# Fitting a nanobody to a Flavobacterium DUF3805 protein

A surface that mixes oily and charged side chains poses a chemical problem: a binder must cover the hydrophobic groups without stranding polar ones away from water. This site on a DUF3805 domain-containing protein from Flavobacterium presented that mixture across strands, loops and a helix.

Target sequence: MKQLNIPFKLGMQYDNWEFDLEVTKDRIEDCDSYIYMGKKFNKFLNYSKYKTELIFNLDVLEAVLISFENSNSDYNELSEIVNLKLNCFSETLENNEVKICRFVTKSNEVWILETTSNLYLLVSNIKYSLDIINSLLC

Starting nanobody: EVQLLESGGGEVQPGGSLRLSCAASGFTLSDYSPHWYRQAPGKQREWVSTIDEGGKTYYAESVKGRFTISRDNAKNTLYLQMSSLRAEDTAVYYCARSEIKGLGPLVWGQGTLVTVKP

Here is the predicted structure of the unmutated complex.
């Protein structure tokens, strides 16, 4: 996702990173999840400590999930930065348990989700985005 | 029952015009921000346009100035007026409604085929 300086492009093949990936528990049915352990993505915006999960259907990258273990309220900062960079339609949901922002882009969706303990940024094919988000709410 | 039904697709010459319709039932369209998407053969489905609850319109860069999204609340119907059509606009066009507050699946129509002849 070039607009966010994310080096992983949806639709790319698993072989592009196979030596930088470690298997993790699958997040959604029919997809394989891996943690990116390489050095090509060690800073995202102002964040240097985060986990990057790559989600493949067969050997095709369908989603990138970035997880921040910071429980401070960085949601507003992250959502504002992403809104400025994408400059697209977005919609939000906020209640006592979660804050969610969804951005509609040409080929995919970008979601920002804050739970009680984590902040997430998801770049996903629309086919899988809601299933991935629901896996984080459970 | 929540349903979306597209119509108005067909064959058209380059430079021509078509108006697509999406009839909504089982919900009030003006309470949502409905979308148009399209999918060309062998390609991923891509976003085309959105009209939000306040009536603000959004367009993919490839269709700006050529397509106009609108809605008729009395008919509970979403429209896409397409003009200056090009071969690359050939696709199945879908209307869609997301439901962020319930976090339910996207509701899709069945699609309507638009073919721009070379």
């Amino acid at each position: 996702m070039k607009q966010l300086n994310i080096p992983f492009k949806l639709g790319m093949q698993y072989d592009n990173w196979e030596f930088d990936l470690e298997v993790t528990k699958d997040r959604i049915e029919d997809c394989d999840s891996y943690i990116y352990m390489g050095k090509k993505f060690n800073k995202f915006l102002n964040y240097s400590k985060y986990k990057t999960e790559l989600i493949f259907n067969l050997d095709v990258l369908e989603a990138v999930l970035i997880s921040f273990e910071n429980s401070n309220s960085d949601y507003n900062e992250l959502s504002e930065i992403v809104n400025l960079k994408l400059n697209c339609f977005s919609e939000t949901l906020e209640n006592n348990e979660v804050k969610i922002c969804r951005f509609v882009t040409k080929s995919n969706e970008v979601w920002i989700l804050e739970t009680t303990s984590n902040l997430y940024l998801l770049v996903s094919n629309i086919k899988y985005s809601l299933d991935i988000i629901n896996s984080l709410l459970c | 029952e929540v349903q979306l039904l597209e119509s108005g697709g067909g064959e058209v010459q380059p430079g021509g015009s078509l108006r697509l319709s999406c009839a909504a039932s089982g919900f009030t369209l003006s309470d949502y921000s409905p979308h148009w998407y399209r999918q060309a053969p062998g390609k991923q489905r891509e976003w085309v346009s959105t009209i939000d609850e306040g009536g603000k319109t959004y367009y993919a860069e490839s269709v700006k100035g050529r397509f106009t999204i609108s809605r008729d609340n009395a008919k509970n119907t979403l429209y896409l007026q397409m003009s200056s059509l090009r071969a690359e606009d050939t696709a199945v066009y879908y209307c869609a409604r997301s439901e962020i507050k319930g976090l339910g699946p996207l509701v899709w129509g069945q699609g309507t085929l638009v073919t721009v002849k070379p």

Every structure and binding outcome here was predicted, and none was measured. Residues are numbered sequentially along each chain, not by an antibody scheme. Each step changed the working design, meaning the best nanobody so far.

## CDR2 and CDR3 across the site

Step 1 combined T50M and Y58F in the binding loop CDR2 with S98R and L106E in CDR3. With these changes, recognition of the target was predicted to deteriorate. The nanobody adopted a different pose, in which positions 50 and 58 left target Phe89 for target Ile126. Binder Arg98 formed a salt bridge with target Asp131, replacing serine's hydrogen bonds to target Glu91 and Arg102. No single change could be blamed.

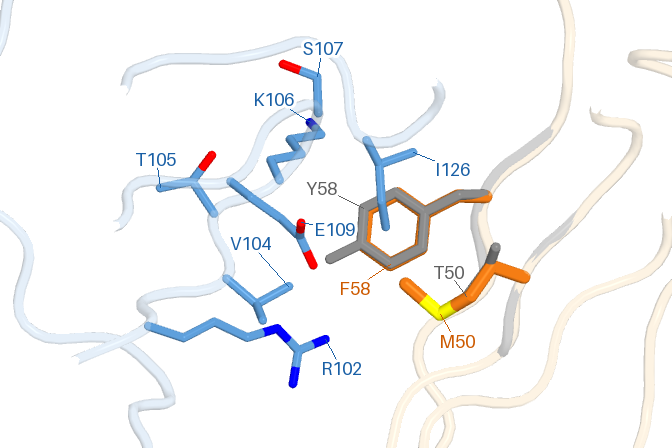
Y58F and T50M near target Val104, Ser107 and Ile126, with the old binder laid onto the new pose; old side chains are gray, new ones orange and target residues blue. Dashes in these pictures mark polar contacts in a single prediction; only those that persist from model to model count as bonds in the text.

Step 2 tried P105M in CDR3, and the modelled variant associated far less readily than the working design. Binder Pro105 had rested against Leu130 in the target helix, whereas methionine left no reliable pose. Proline restricts the backbone, so replacing it may have loosened the loop.

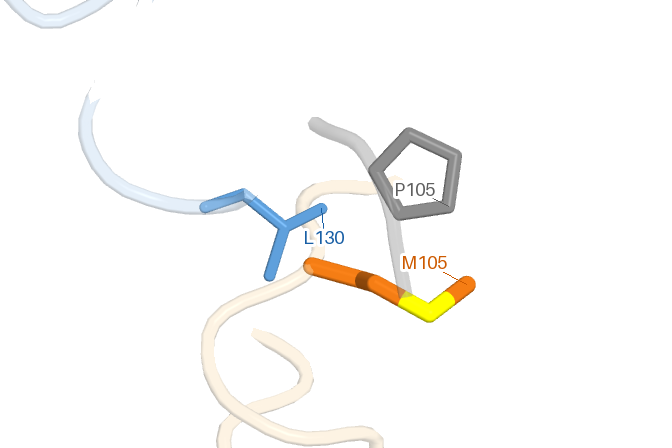
P105M beside target Leu130.

Step 3 tried P105L, which was expected to bind far less avidly than the working design. Leucine might seem a natural partner for target Leu130, but the nanobody could not be placed with confidence. Hydrophobicity alone apparently could not replace the proline ring.

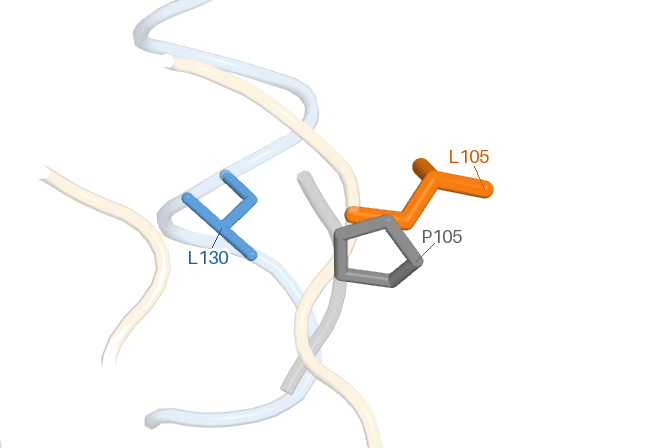
P105L beside target Leu130.

Step 4 joined H35I in CDR1, T50V and Y58F in CDR2, and K101I in CDR3. According to the model, the set likely diminished binding greatly. The first three positions had touched target Phe89, while binder Lys101 had grazed target Leu93. Every change removed a polar group, but without a dependable pose the cause stayed unclear.

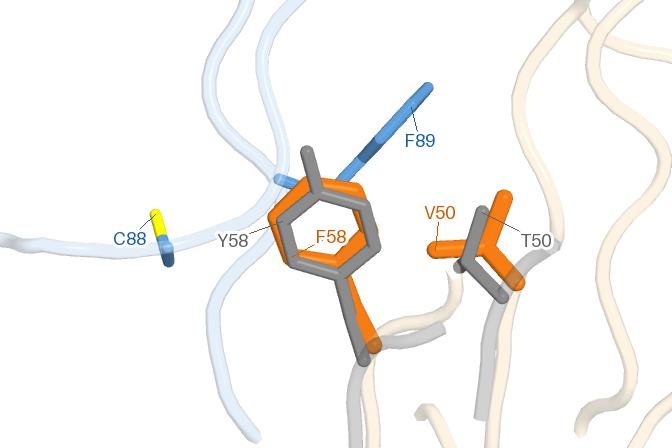
Y58F and T50V near target Cys88 and Phe89.

Step 5 made L103P in CDR3. On this prediction, binding became stronger, and the change entered the working design. Leucine had lain against target Ile100, and proline also reached target Glu91, Thr92, Leu93 and Trp111. Its compact ring probably seated the loop better on the strands, outweighing the lost hydrogen bonds from binder Ser98.

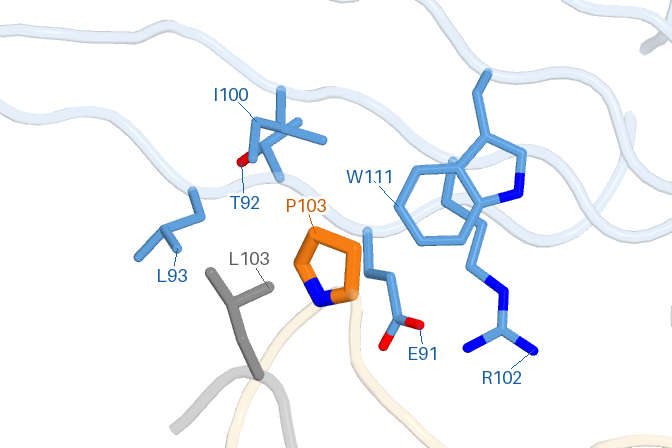
L103P among target Glu91, Thr92, Leu93, Ile100 and Trp111.

Step 6 altered CDR3 with S98L, G102V, P105L and L106F. Recognition was expected to worsen with this set. In a shifted pose, binder Leu98 met the target strands, Leu105 spread along the helix and Phe106 covered target Arg102 and Leu130, while binder Val102 found no steady partner. Binder Trp47 lost its backbone hydrogen bond to target Lys106, although other hydrogen bonds formed. Losing binder Pro105 was a plausible cost, given steps 2 and 3.

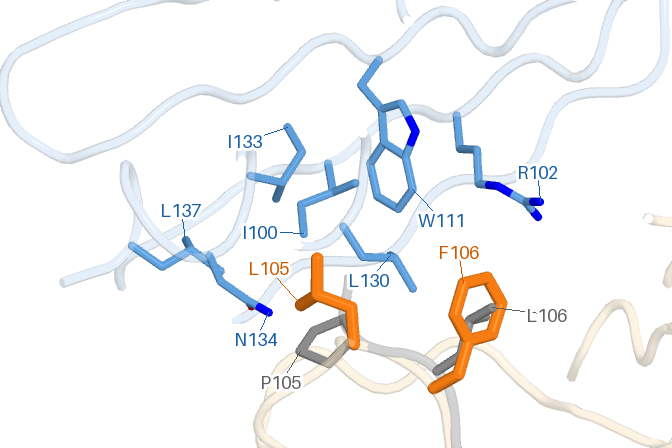
P105L and L106F near target Arg102, Trp111, Leu130 and Ile133.

## Around the target's Phe89 loop and strands

Step 7 introduced S33T in CDR1 together with D52Y, Y58M and G102L. The variant was predicted to associate much less readily than the working design. Binder Ser33, Asp52 and Tyr58 had surrounded target Phe89, and Gly102 of the binder had skimmed the strands. No trustworthy pose emerged, so crowding around that aromatic ring remained only a guess.

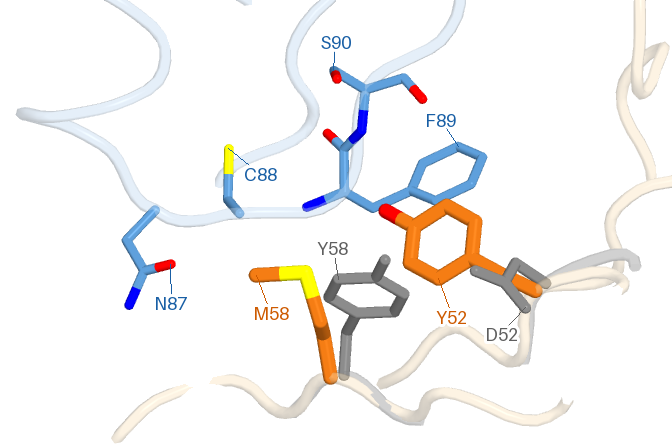
Y58M and D52Y, laid onto the earlier pose, near target Cys88 and Phe89.

Step 8 combined S33P, G54S, P103L and P105L, giving a variant computed to bind far less avidly. No convincing pose remained. Binder Ser33 had touched target Phe89, and Gly54 in CDR2 had lacked a steady partner. Removing both CDR3 prolines was the likeliest cause, since each had outperformed leucine in a single change.

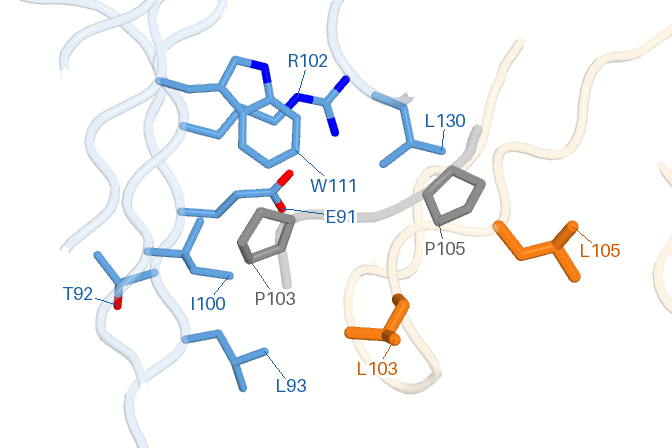
P103L and P105L, laid onto the earlier pose, near target Leu93, Trp111 and Leu130.

Step 9 made T50R, D52E, P103V and L106I. The model suggested sharply diminished binding and offered no reliable pose. The set put long, charged side chains where the binder had met target Phe89, replaced the proline lying on the strands and altered a marginal contact at position 106. These effects could not be separated.

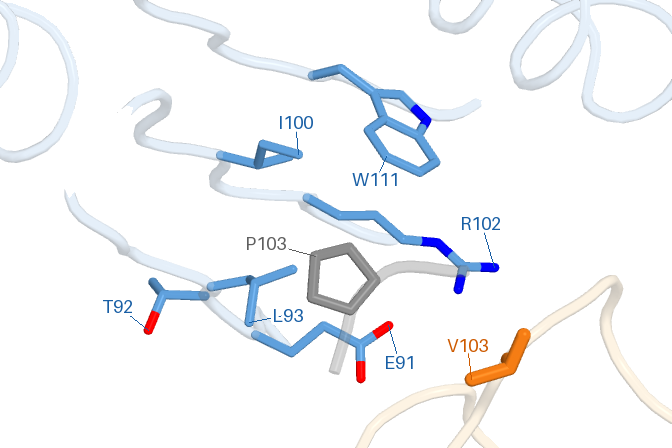
P103V, laid onto the earlier pose, near target Leu93, Ile100 and Trp111.

Step 10 tested I100L in CDR3. On this prediction, binding became weaker. Neither isomer held a steady target contact, and binder Ser98 even regained a hydrogen bond to target Glu91, so the contacts did not explain the result.

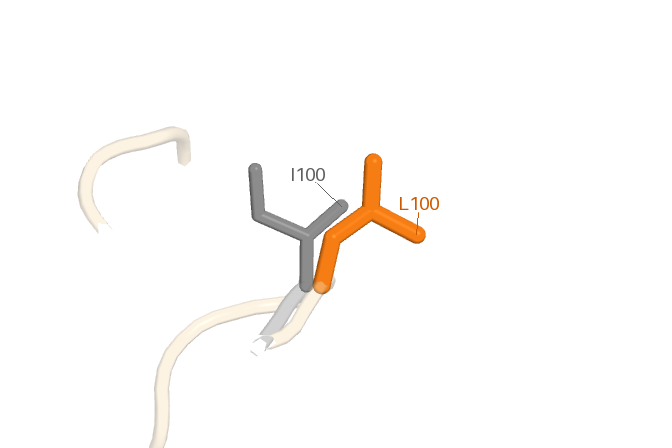
I100L, with no target residue close enough to draw.

Step 11 brought together S33P, Y58W, S98L and L106M. Recognition was predicted to improve, and all four were carried forward. Binder Pro33 and Trp58 preserved the contacts with target Phe89. Binder positions 98 and 106 had only brushed the target, but Leu98 now lay against target Glu91, Leu93 and Trp111, and Met106 against target Arg102 and Leu130.

The pose also shifted. Binder His35 and Tyr37 gained hydrogen bonds to target Glu91 and Arg102 respectively, while binder Gln44 and Trp47 lost theirs. The set probably helped by adding hydrophobic cover while giving those charges polar partners.

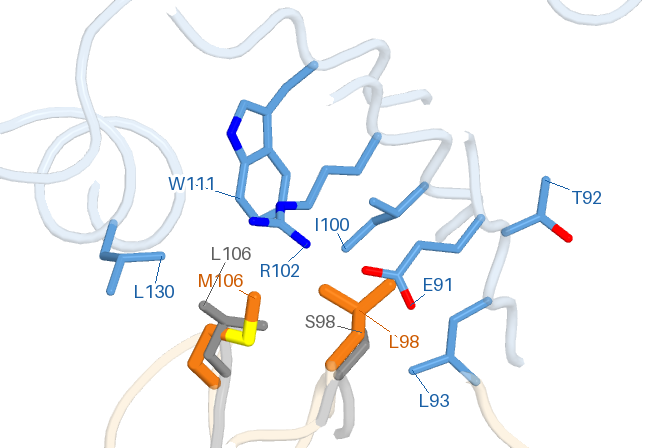
S98L and L106M near target Glu91, Leu93, Arg102, Trp111 and Leu130.

Step 12 made D52N in CDR2, and the modelled variant associated less readily than the working design. Aspartate had lightly touched target Phe89. Asparagine made no steady contact, and binder Trp58 lost target Cys88. The carboxylate may have helped to position CDR2.

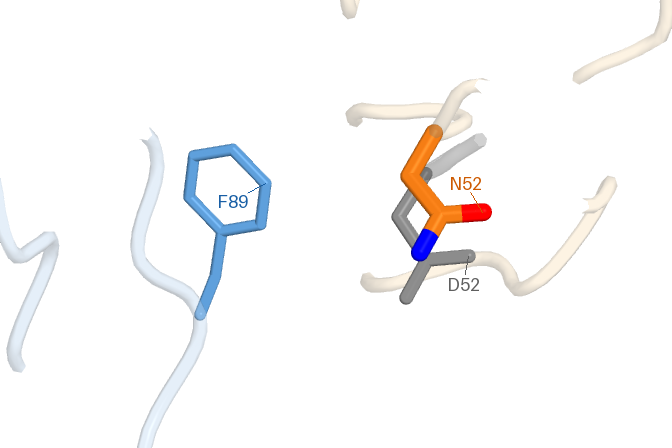
D52N beside target Phe89.

## CDR3 between strands and helix

Step 13 tried L98F, which was expected to bind far less avidly than the working design. Phenylalanine kept leucine's partners and added target Thr92, Ile100 and Arg102. However, binder Tyr32 lost target Leu93, and binder Ile100 lost target Glu94 and Asn95. The larger ring seemed to gain its contacts at its neighbours' expense.

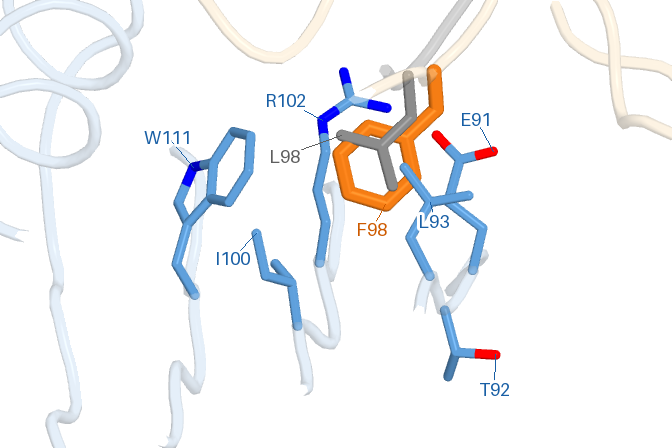
L98F among target Glu91, Leu93, Arg102 and Trp111.

Step 14 made P105H. From what the model showed, this likely cut binding severely. Proline had by now nestled against target Trp111, Leu130 and Ile133, whereas histidine only grazed Leu130. Despite some new contacts elsewhere, binder His35 lost its hydrogen bond to target Glu91. As with methionine and leucine, the loop probably missed proline's compact, constrained shape.

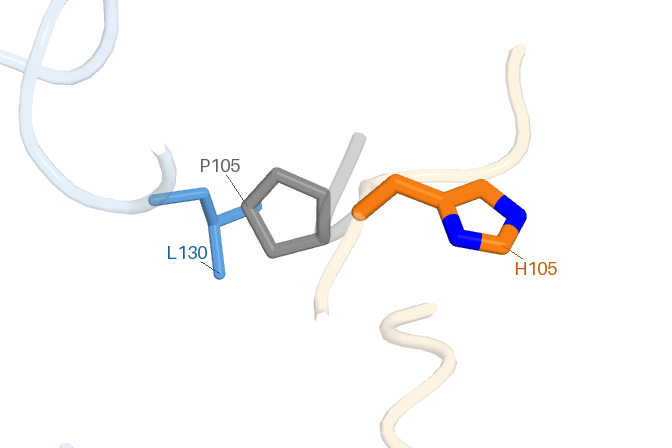
P105H beside target Leu130.

Step 15 tested G102V alone. Predicted binding became stronger, and the change was kept. Glycine had made no steady contact, but valine reached target Leu137 and Cys138 at the end of the helix, plausibly covering an exposed hydrophobic patch. The backbone of binder Gly104 also gained a hydrogen bond to target Asn134, and binder Ile100 met target Val98. The same valine had found no partner in step 6, which suggested that its value depended on its surroundings.

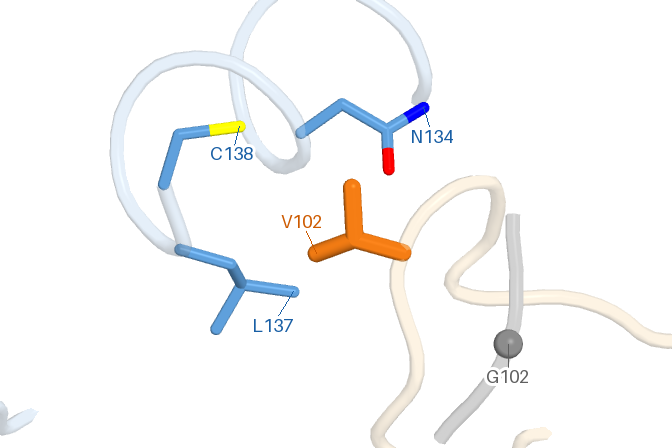
G102V near target Asn134, Leu137 and Cys138.

## The centre and edge of the strand surface

Step 16 combined P33L, H35Y, T50D and M106D. With these changes, recognition was predicted to deteriorate steeply, and no credible pose was found. The first three positions had contacted target Phe89, with binder His35 also hydrogen bonding to target Glu91 and Arg102. Binder Met106 had covered target Arg102 and Leu130. Disrupting those bonds or putting carboxylates against oily groups could each have contributed.

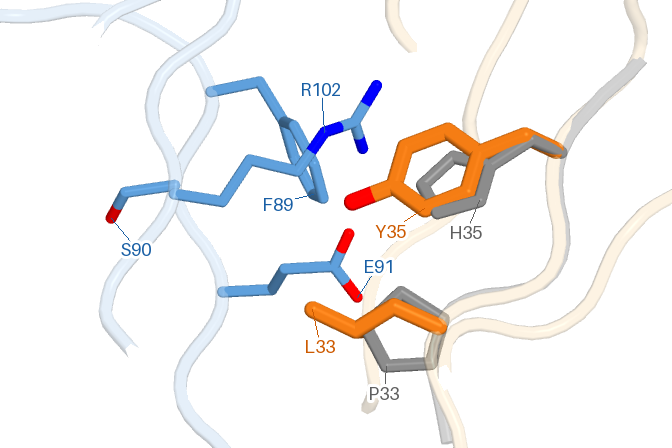
H35Y and P33L, laid onto the earlier pose, near target Phe89, Glu91 and Arg102.

Step 17 made I100V, and the variant was computed to associate less readily than the working design. Isoleucine had spanned target Leu93, Glu94, Asn95, Val98 and Ile100, of which valine retained only Leu93 and Val98. Binder Val102 also lost target Leu137 and Cys138, so isoleucine's extra carbon may have braced the whole loop tip.

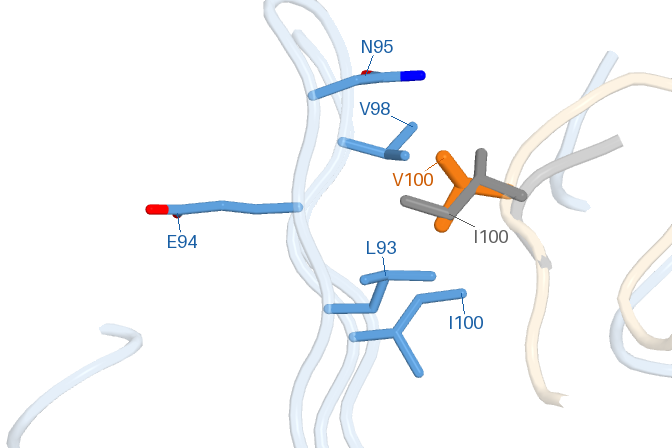
I100V near target Leu93, Glu94, Asn95, Val98 and Ile100.

## The whole interface

The best design came from step 15 and carried S33P, Y58W, S98L, G102V, L103P and L106M. It was predicted to bind far better than the start, with a confidently modelled interface.

Final nanobody: EVQLLESGGGEVQPGGSLRLSCAASGFTLSDYPPHWYRQAPGKQREWVSTIDEGGKTWYAESVKGRFTISRDNAKNTLYLQMSSLRAEDTAVYYCARLEIKVPGPMVWGQGTLVTVKP

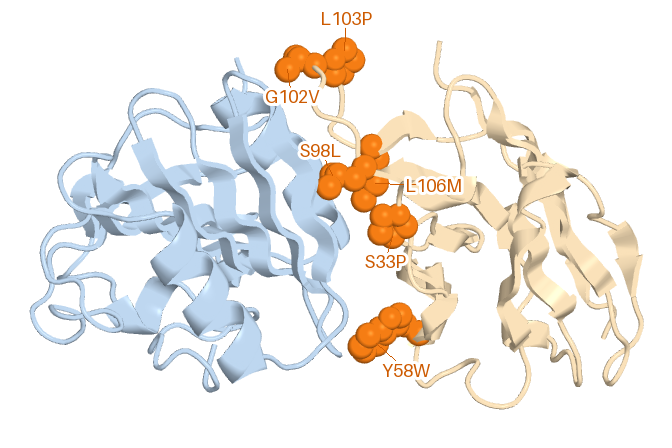
The final complex, with the target pale blue, the binder pale orange and side chains that differ from the start as orange spheres.

The predictions favored a hydrophobic CDR3 with closely fitted side chains. Binder Leu98 and Ile100 covered the strands, while Val102, Pro105 and Met106 reached the helix, and Pro103 probably shaped the loop. Binder Pro33, His35, Thr50 and Trp58 surrounded target Phe89. Binder His35 and the framework's Tyr37 supplied polar partners for target Glu91 and Arg102.

They disfavored replacing binder Pro105, enlarging Leu98 to phenylalanine, shortening or rebranching Ile100, and swapping Asp52 for asparagine. Sets that introduced charge at binder positions 50 or 106 also fared poorly, though those changes were never isolated. Overall, the predictions favored nonpolar side chains just large enough to fit, with hydrogen bonding partners kept beside the target's charges.